The target, a PadR N-terminal domain-containing transcription regulator from Actinomycetes: MVAVESQPADDTERQTQLLRGALDMCLLALLAREPAHGYELVRRMATAGFGAISYGTIYPLLTRMRRLGLVADEQQVSPTGPPRKVYALTDSGRVQLAAWQQQWTRFADTVAAVLTAPDHSPTRS

The starting design, an 88-residue minibinder: METVKEVVKKMLSDLSEEDREEILEFFKEFLKYPAEETEELMAKGIKKYLKLLEKYGIKTEEDFIYLFEDVLLEIFEEYFADEFYELQ

Modelled complex:
Amino acid sequence: MVAVESQPADDTERQTQLLRGALDMCLLALLAREPAHGYELVRRMATAGFGAISYGTIYPLLTRMRRLGLVADEQQVSPTGPPRKVYALTDSGRVQLAAWQQQWTRFADTVAAVLTAPDHSPTRS
Amino acid sequence: METVKEVVKKMLSDLSEEDREEILEFFKEFLKYPAEETEELMAKGIKKYLKLLEKYGIKTEEDFIYLFEDVLLEIFEEYFADEFYELQ
């Protein structure tokens, strides 16, 4: 039996890999609830449990979502400095989020079936 | 009015080569750290660079924080796009 204390880096790396698989869906879900500046969005991601994910992962993803038309940005007037970007989900982004949520549900069901159901009954005929 | 992208490009073109390289390297440091571990790095950047950037309208800590995110999204898209998009 391997002692958990002697393998701390493995847990962090595995958790990060698992989180990457849901990262784009969760990013869109947060924007669907409330528009945000990019820095605020990263902080919300960290608070939600994605704190181990780097800025170098989240910002390119946000840029990709904008290029795909799933997220839009607007310039917000700043009284003291340059304009600020506020990101929000587009109608296409809402459709994509719903599709990804359904895909995630099927993925989660598949994993659960393998982990908890040793039954090998034939399902193809 | 000027876009964030125009402000950032003007700032980078007006800076000395040394200051530009130093600021870009500072922004790249954020890319290496988990989001939860960057608070002190942000505070250090504000202390070091806010006065330098004041003439570009970056006068408060809040201005610097929002410029930082806009620089990452605009500059890295233009300068480092292949590196960041390959992370997908």
């Amino acid at each position: 039996m391997v002692a958990v204390e002697s393998q701390p880096a493995d847990d962090t790396e595995r958790q990060t890999q698992l989180l990457r698989g849901a990262l784009d869906m969760c990013l869109l879900a947060l924007l669907a609830r409330e528009p945000a500046h990019g820095y605020e969005l990263v902080r919300r991601m960290a608070t939600a449990g994605f704190g181990a994910i780097s800025y170098g992962t989240i910002y390119p993803l946000l840029t990709r979502m904008r290029r795909l038309g799933l997220v839009a940005d607007e310039q917000q007037v700043s009284p003291t400095g340059p304009p600020r970007k506020v990101y929000a989900l587009t109608d296409s982004g809402r459709v994509q989020l719903a599709a990804w949520q359904q895909q995630w549900t099927r993925f989660a069901d598949t994993v659960a079936a393998v982990l908890t159901a040793p039954d090998h009954s034939p399902t193809r005929s | 009015m000027e876009t964030v992208k125009e402000v950032v490009k003007k700032m980078l073109s007006d800076l000395s080569e040394e200051d530009r390289e130093e600021i870009l390297e500072f922004f790249k440091e954020f890319l290496k750290y988990p989001a939860e571990e960057t608070e002190e790095l942000m505070a250090k950047g504000i202390k070091k660079y806010l006065k330098l950037l004041e003439k570009y309208g970056i006068k408060t800590e809040e201005d610097f924080i929002y410029l930082f995110e806009d620089v990452l999204l605009e500059i890295f898209e233009e300068y480092f796009a292949d590196e960041f998009y390959e992370l997908q």

The site spans a helical face of the target, with exposed tyrosines Y39, Y55 and Y59 and arginines R66 and R67, and a neighboring loop and strand carrying P82, P83, R84 and K85. The binder lays helix 4 across it, with helices 1 to 3 touching the edges. All structures and binding outcomes here are computed predictions, not measurements. Each round mutates the template, meaning the best design so far.

Round 1. Under I58->Q/L72->D, predicted binding is far worse. In the template, the binder's loop residue I58 rests on target P82, and its L72, in helix 4, on target Y59. Both mutations replace a hydrophobic side chain with a polar one, but the variant cannot be placed reliably, so its contacts offer no explanation.

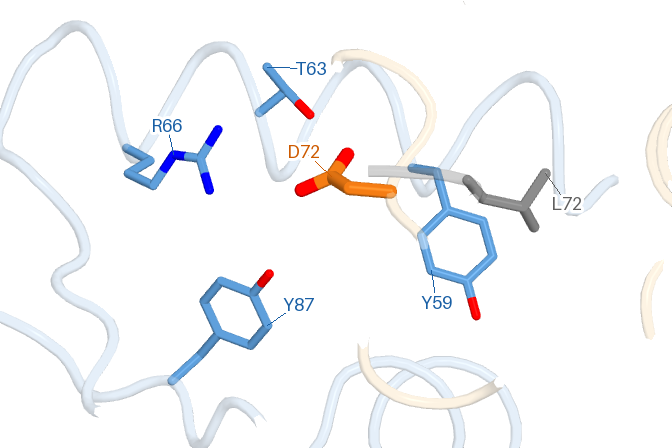
L72->D laid onto the earlier pose, with the old side chain gray, the new one orange, and target Y59, T63, R66 and Y87 blue. Dashes in these pictures mark polar contacts in a single prediction; the text goes by what most predictions agree on, which may be fewer bonds.

Round 2. The E69->H variant far outperforms the template in the prediction. The helix 4 glutamate hydrogen-bonds to the backbone of target G38 and Y39. Histidine gives up those bonds, nestles among target Y39, Y55 and Y59, and hydrogen-bonds to the last of these. A ring probably suits this aromatic cluster better than a partly buried charge. This variant becomes the template.

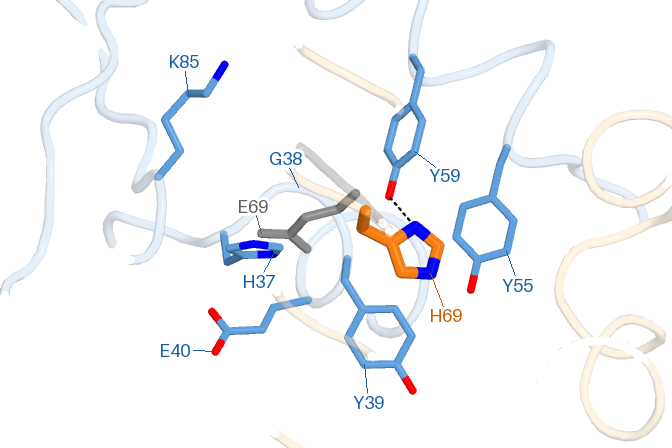
E69->H among target G38, Y39, Y55 and Y59.

Round 3. The complex with Y66->F is predicted to hold about as tightly as the template, which stays. Phenylalanine at this helix 4 position keeps the packing against target H37, Y39, E40 and R84 and loses only the hydrogen bond to target E40. The hydroxyl therefore seems dispensable.

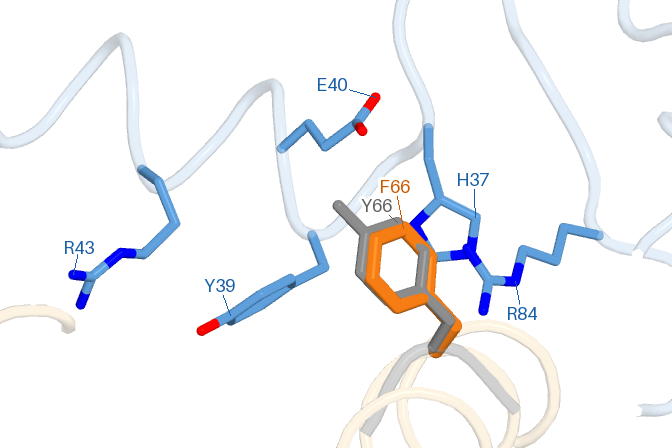
Y66->F beside target H37, Y39, E40 and R84.

Round 4. Swap in L72->F/Y85->A and the design ends up a weaker predicted binder. The binder's F72 still meets target Y59, whereas A85, near the end of helix 4, loses the tyrosine's contact with target R64. That loss is a plausible cause, although a poorer fit of the bulkier F72 cannot be excluded.

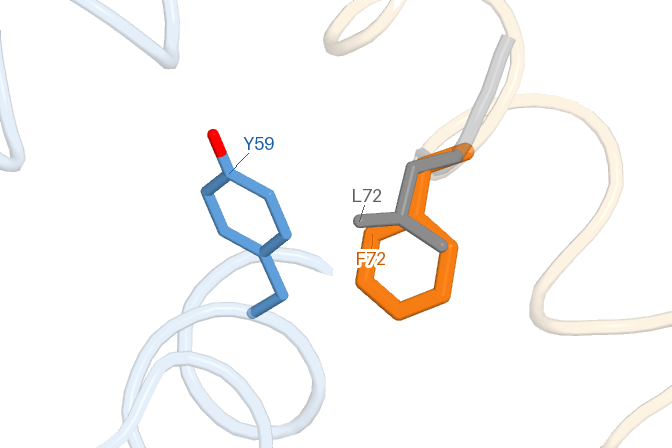
L72->F beside target Y59.

Round 5. With P34->E/L73->Q, predicted binding goes down sharply. The binder's loop position 34 keeps touching target A52 and adds a hydrogen bond to the backbone of target I53. In helix 4, L73 fits against target Y59, L62 and Y87; glutamine retains only the first and hydrogen-bonds to target T63. The new bonds probably cannot repay the lost hydrophobic packing, though neither mutation is tested alone.

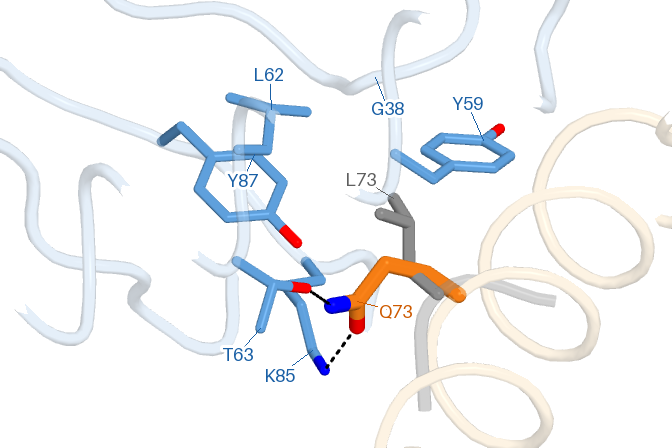
L73->Q among target Y59, L62, T63 and Y87.

Round 6. The model says D70->Q/E77->W greatly weakens the interface. Both mutations remove acids from helix 4. Glutamine loses the aspartate's hydrogen bonds to target H37 and the backbone of target K85. Tryptophan forfeits the salt bridge to target R66 and only grazes target T63. Either loss could matter on so basic a surface.

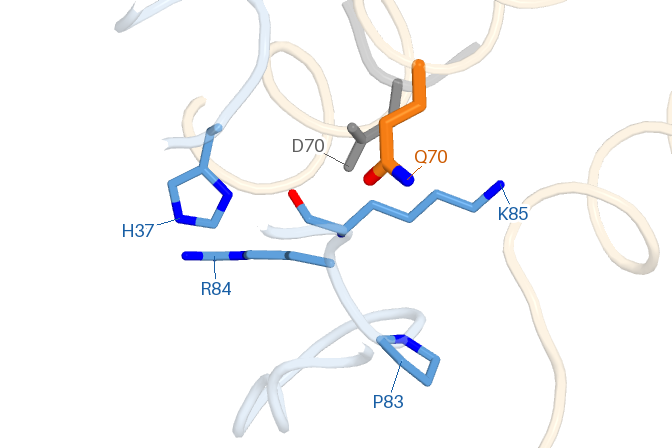
D70->Q near target H37, R84 and K85.

Round 7. Under A35->K, modelled binding is far worse. The helix 3 alanine touches target Y55 and makes a backbone hydrogen bond with target I53. Lysine loses both and lies beside target R43, where repulsion between positive charges is a likely penalty.

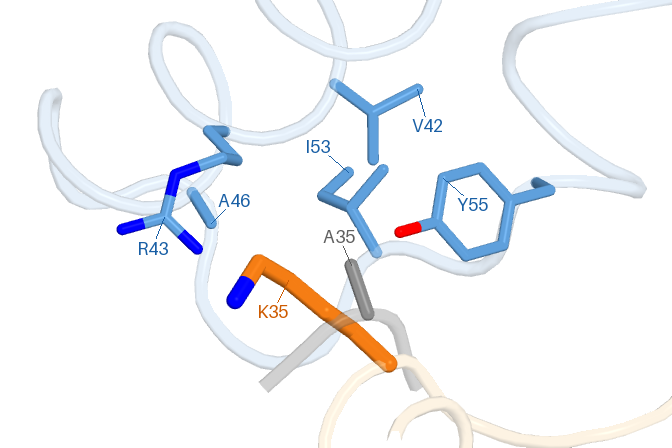
A35->K near target R43, I53 and Y55.

Round 8. The E2->A/Y66->E variant falls far short of the template in predicted binding. Binder position 2, in the opening loop, hardly reaches the target in either form. At position 66, glutamate keeps contact with target R84 but loses the ring's packing against target H37, Y39 and E40. This looks like the costlier change, particularly as it puts an acid near target E40.

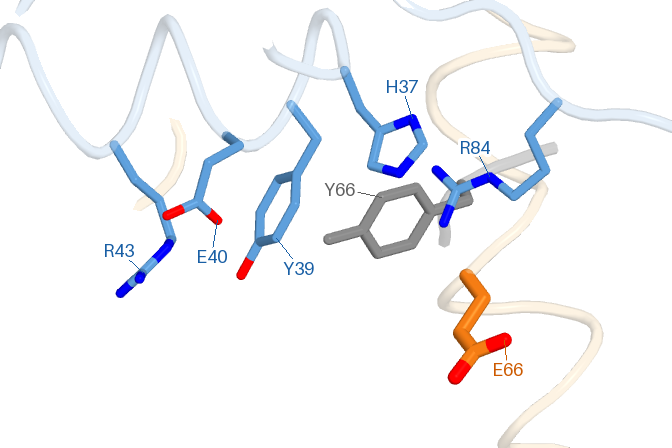
Y66->E beside target H37, Y39, E40 and R84.

Round 9. The A35->V complex is computed to be about as tight as the template's. Valine keeps the backbone bond with target I53 and reaches target V42, A46 and G51, while the binder's F76 slips off target Y59. There seems to be room for a slightly larger nonpolar group, but the added contacts bring no net gain, and alanine stays.

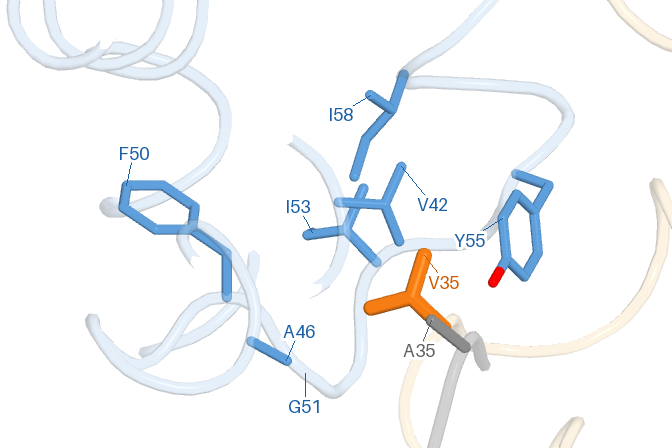
A35->V among target V42, A46, G51, I53 and Y55.

Round 10. Swap in L72->A and the binder is expected to be weaker. Alanine is too short to maintain the leucine's contact with target Y59, and the binder's F76 loses that ring too. This single mutation suggests that covering the tyrosine with a hydrophobic side chain is worthwhile.

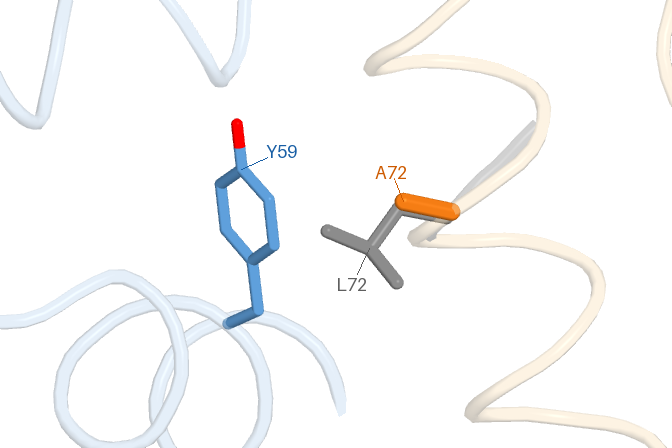
L72->A beside target Y59.

Round 11. With I58->L/L72->D, computed binding drops steeply. The binder's L58 preserves the contact with target P82, while its D72 finds no lasting partner. Aspartate is the likelier culprit, since both variants carrying it fare very poorly. Beyond removing packing, it may place a charge where water cannot easily reach.

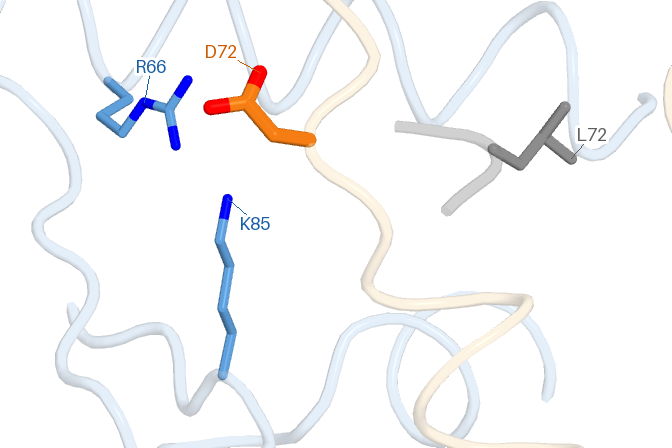
L72->D near target R66 and K85, with the old binder laid onto the new pose.

Round 12. According to the model, E62->Q weakens the interface. The glutamate, early in helix 4, forms a salt bridge with target R84. Glutamine is nearly the same size but neutral, and holds no stable contact, so the charge itself appears useful.

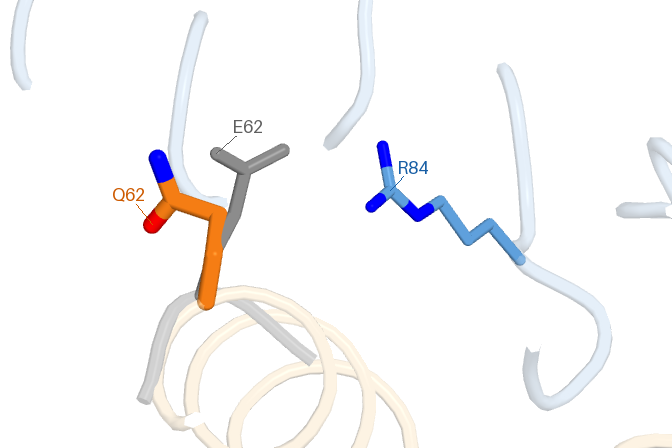
E62->Q beside target R84.

Round 13. Under L31->Y/E74->D, predicted binding is worse. In helix 2, the leucine touches target Y55 and G56, whereas tyrosine shifts to target G56 and P60. In helix 4, the shorter acid keeps its salt bridge to target K85. The binder's F76 also leaves target Y59, but the contacts do not settle which mutation is responsible.

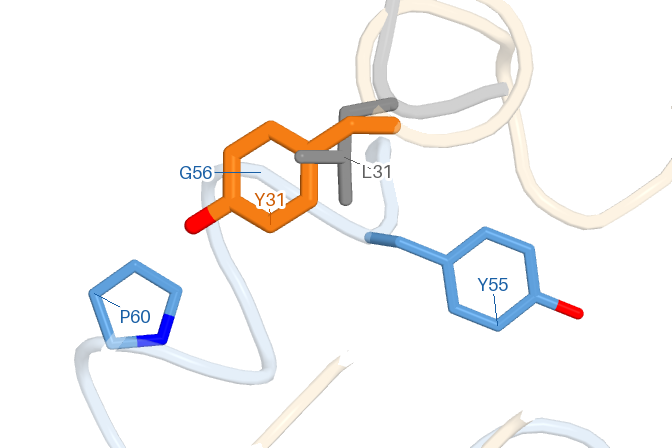
L31->Y near target Y55, G56 and P60.

Round 14. The Y66->Q variant underperforms the template in the prediction. Glutamine hydrogen-bonds to target R84 but leaves target H37, Y39 and E40, and the binder's E62 and D63 lose their salt bridges to that arginine. Read alongside the phenylalanine and glutamate variants, this points to the aromatic ring as the valuable part of the binder's Y66.

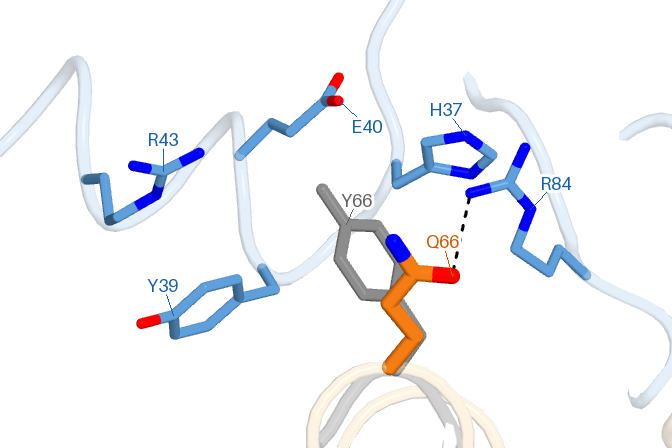
Y66->Q beside target H37, Y39, E40 and R84.

Round 15. The complex with V7->I/Y33->A is predicted to bind more tightly than the template. In helix 1, the longer isoleucine settles against target P83, which valine only brushes. The binder's loop position 33 skims target S54 and Y55 both before and after. Better packing on the proline is a reasonable explanation, but removing the tyrosine could also help. Both mutations enter the template.

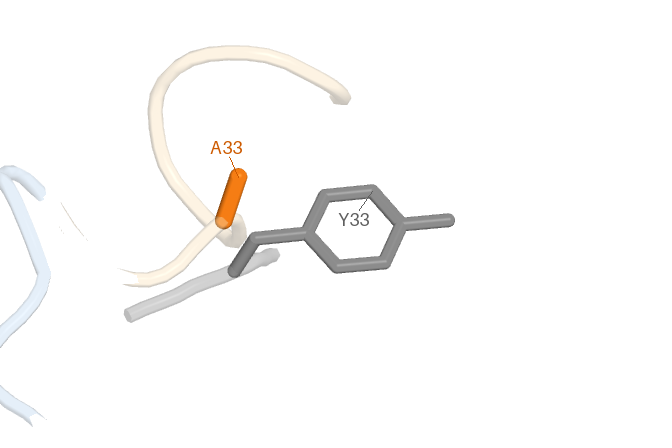
Y33->A, with no target residue close enough to draw.

Round 16. Swap in T38->Q and the design becomes a stronger predicted binder. The helix 3 threonine scarcely reaches target Y55. Glutamine lies against target S54 and Y55, hydrogen-bonding to the serine and to the tyrosine's backbone. Its extra length probably brings a polar tip within range of these partners. The mutation is carried forward.

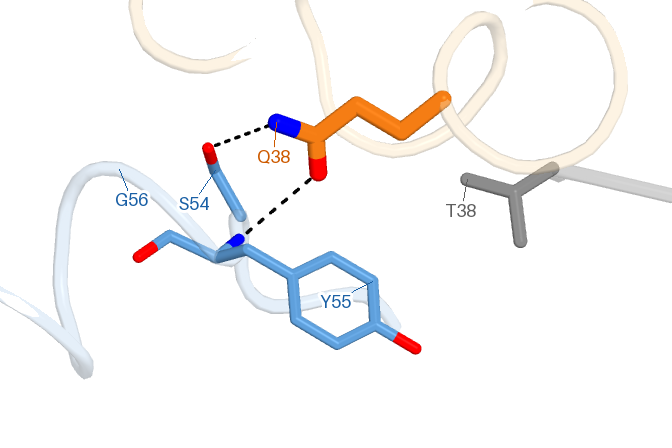
T38->Q beside target S54, Y55 and G56.

Round 17. With E77->D, predicted binding more or less stays put. Aspartate keeps the contact with target T63 and the salt bridges to target R66 and R67. The flexible arginines can presumably accommodate either length of acid. The template retains glutamate.

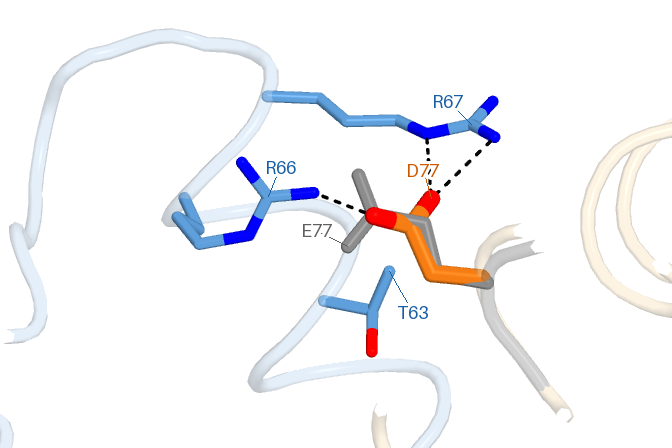
E77->D near target T63, R66 and R67.

Round 18. The model says H69->Q weakens the interface greatly, so histidine stays. Glutamine hydrogen-bonds to target Y55 and Y59 but no longer packs against the latter. With both glutamate and glutamine far behind histidine, the ring's fit among the tyrosines seems more important than hydrogen bonding alone.

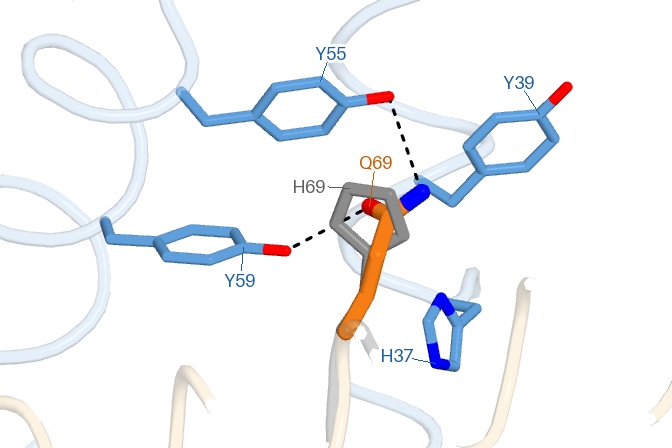
H69->Q among target Y39, Y55 and Y59.

The best design carries V7->I/Y33->A/T38->Q/E69->H and is predicted to bind far better than the start, with a confidently modelled interface. Its sequence is: METVKEIVKKMLSDLSEEDREEILEFFKEFLKAPAEEQEELMAKGIKKYLKLLEKYGIKTEEDFIYLFHDVLLEIFEEYFADEFYELQ

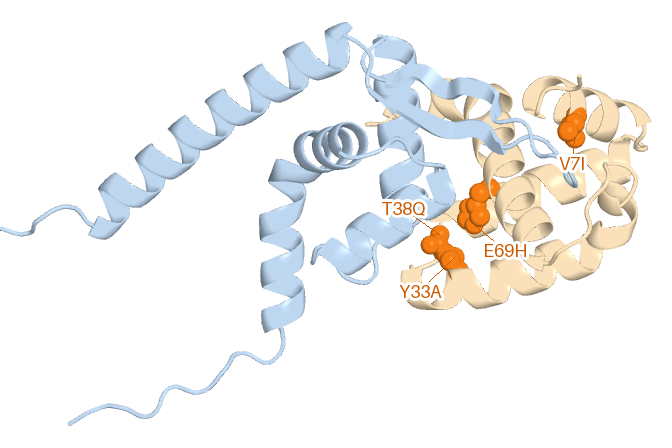
The whole final complex, with the target pale blue, the binder pale orange, and side chains that differ from the start as orange spheres.

The predictions favor a binder whose helix 4 brings rings and hydrophobic side chains to the middle of the site. That means histidine at 69 among target Y39, Y55 and Y59, tyrosine or phenylalanine at 66 against target H37 and R84, and leucine at 72 over target Y59. Leucine also looks preferable at 73, on the evidence of a paired mutation.

Around that center, they favor acids facing the target's basic residues: glutamate at binder position 62, either acid at 77, and probably aspartate at 70. At the binder's edges, they favor glutamine at 38, alanine or valine at 35, and isoleucine at 7 together with alanine at 33. The changes to avoid are a positive charge at 35 near target R43, loss of the ring at 66 or 69, small or polar replacements for the central leucines, and removal of the acids that pair with the target's arginines.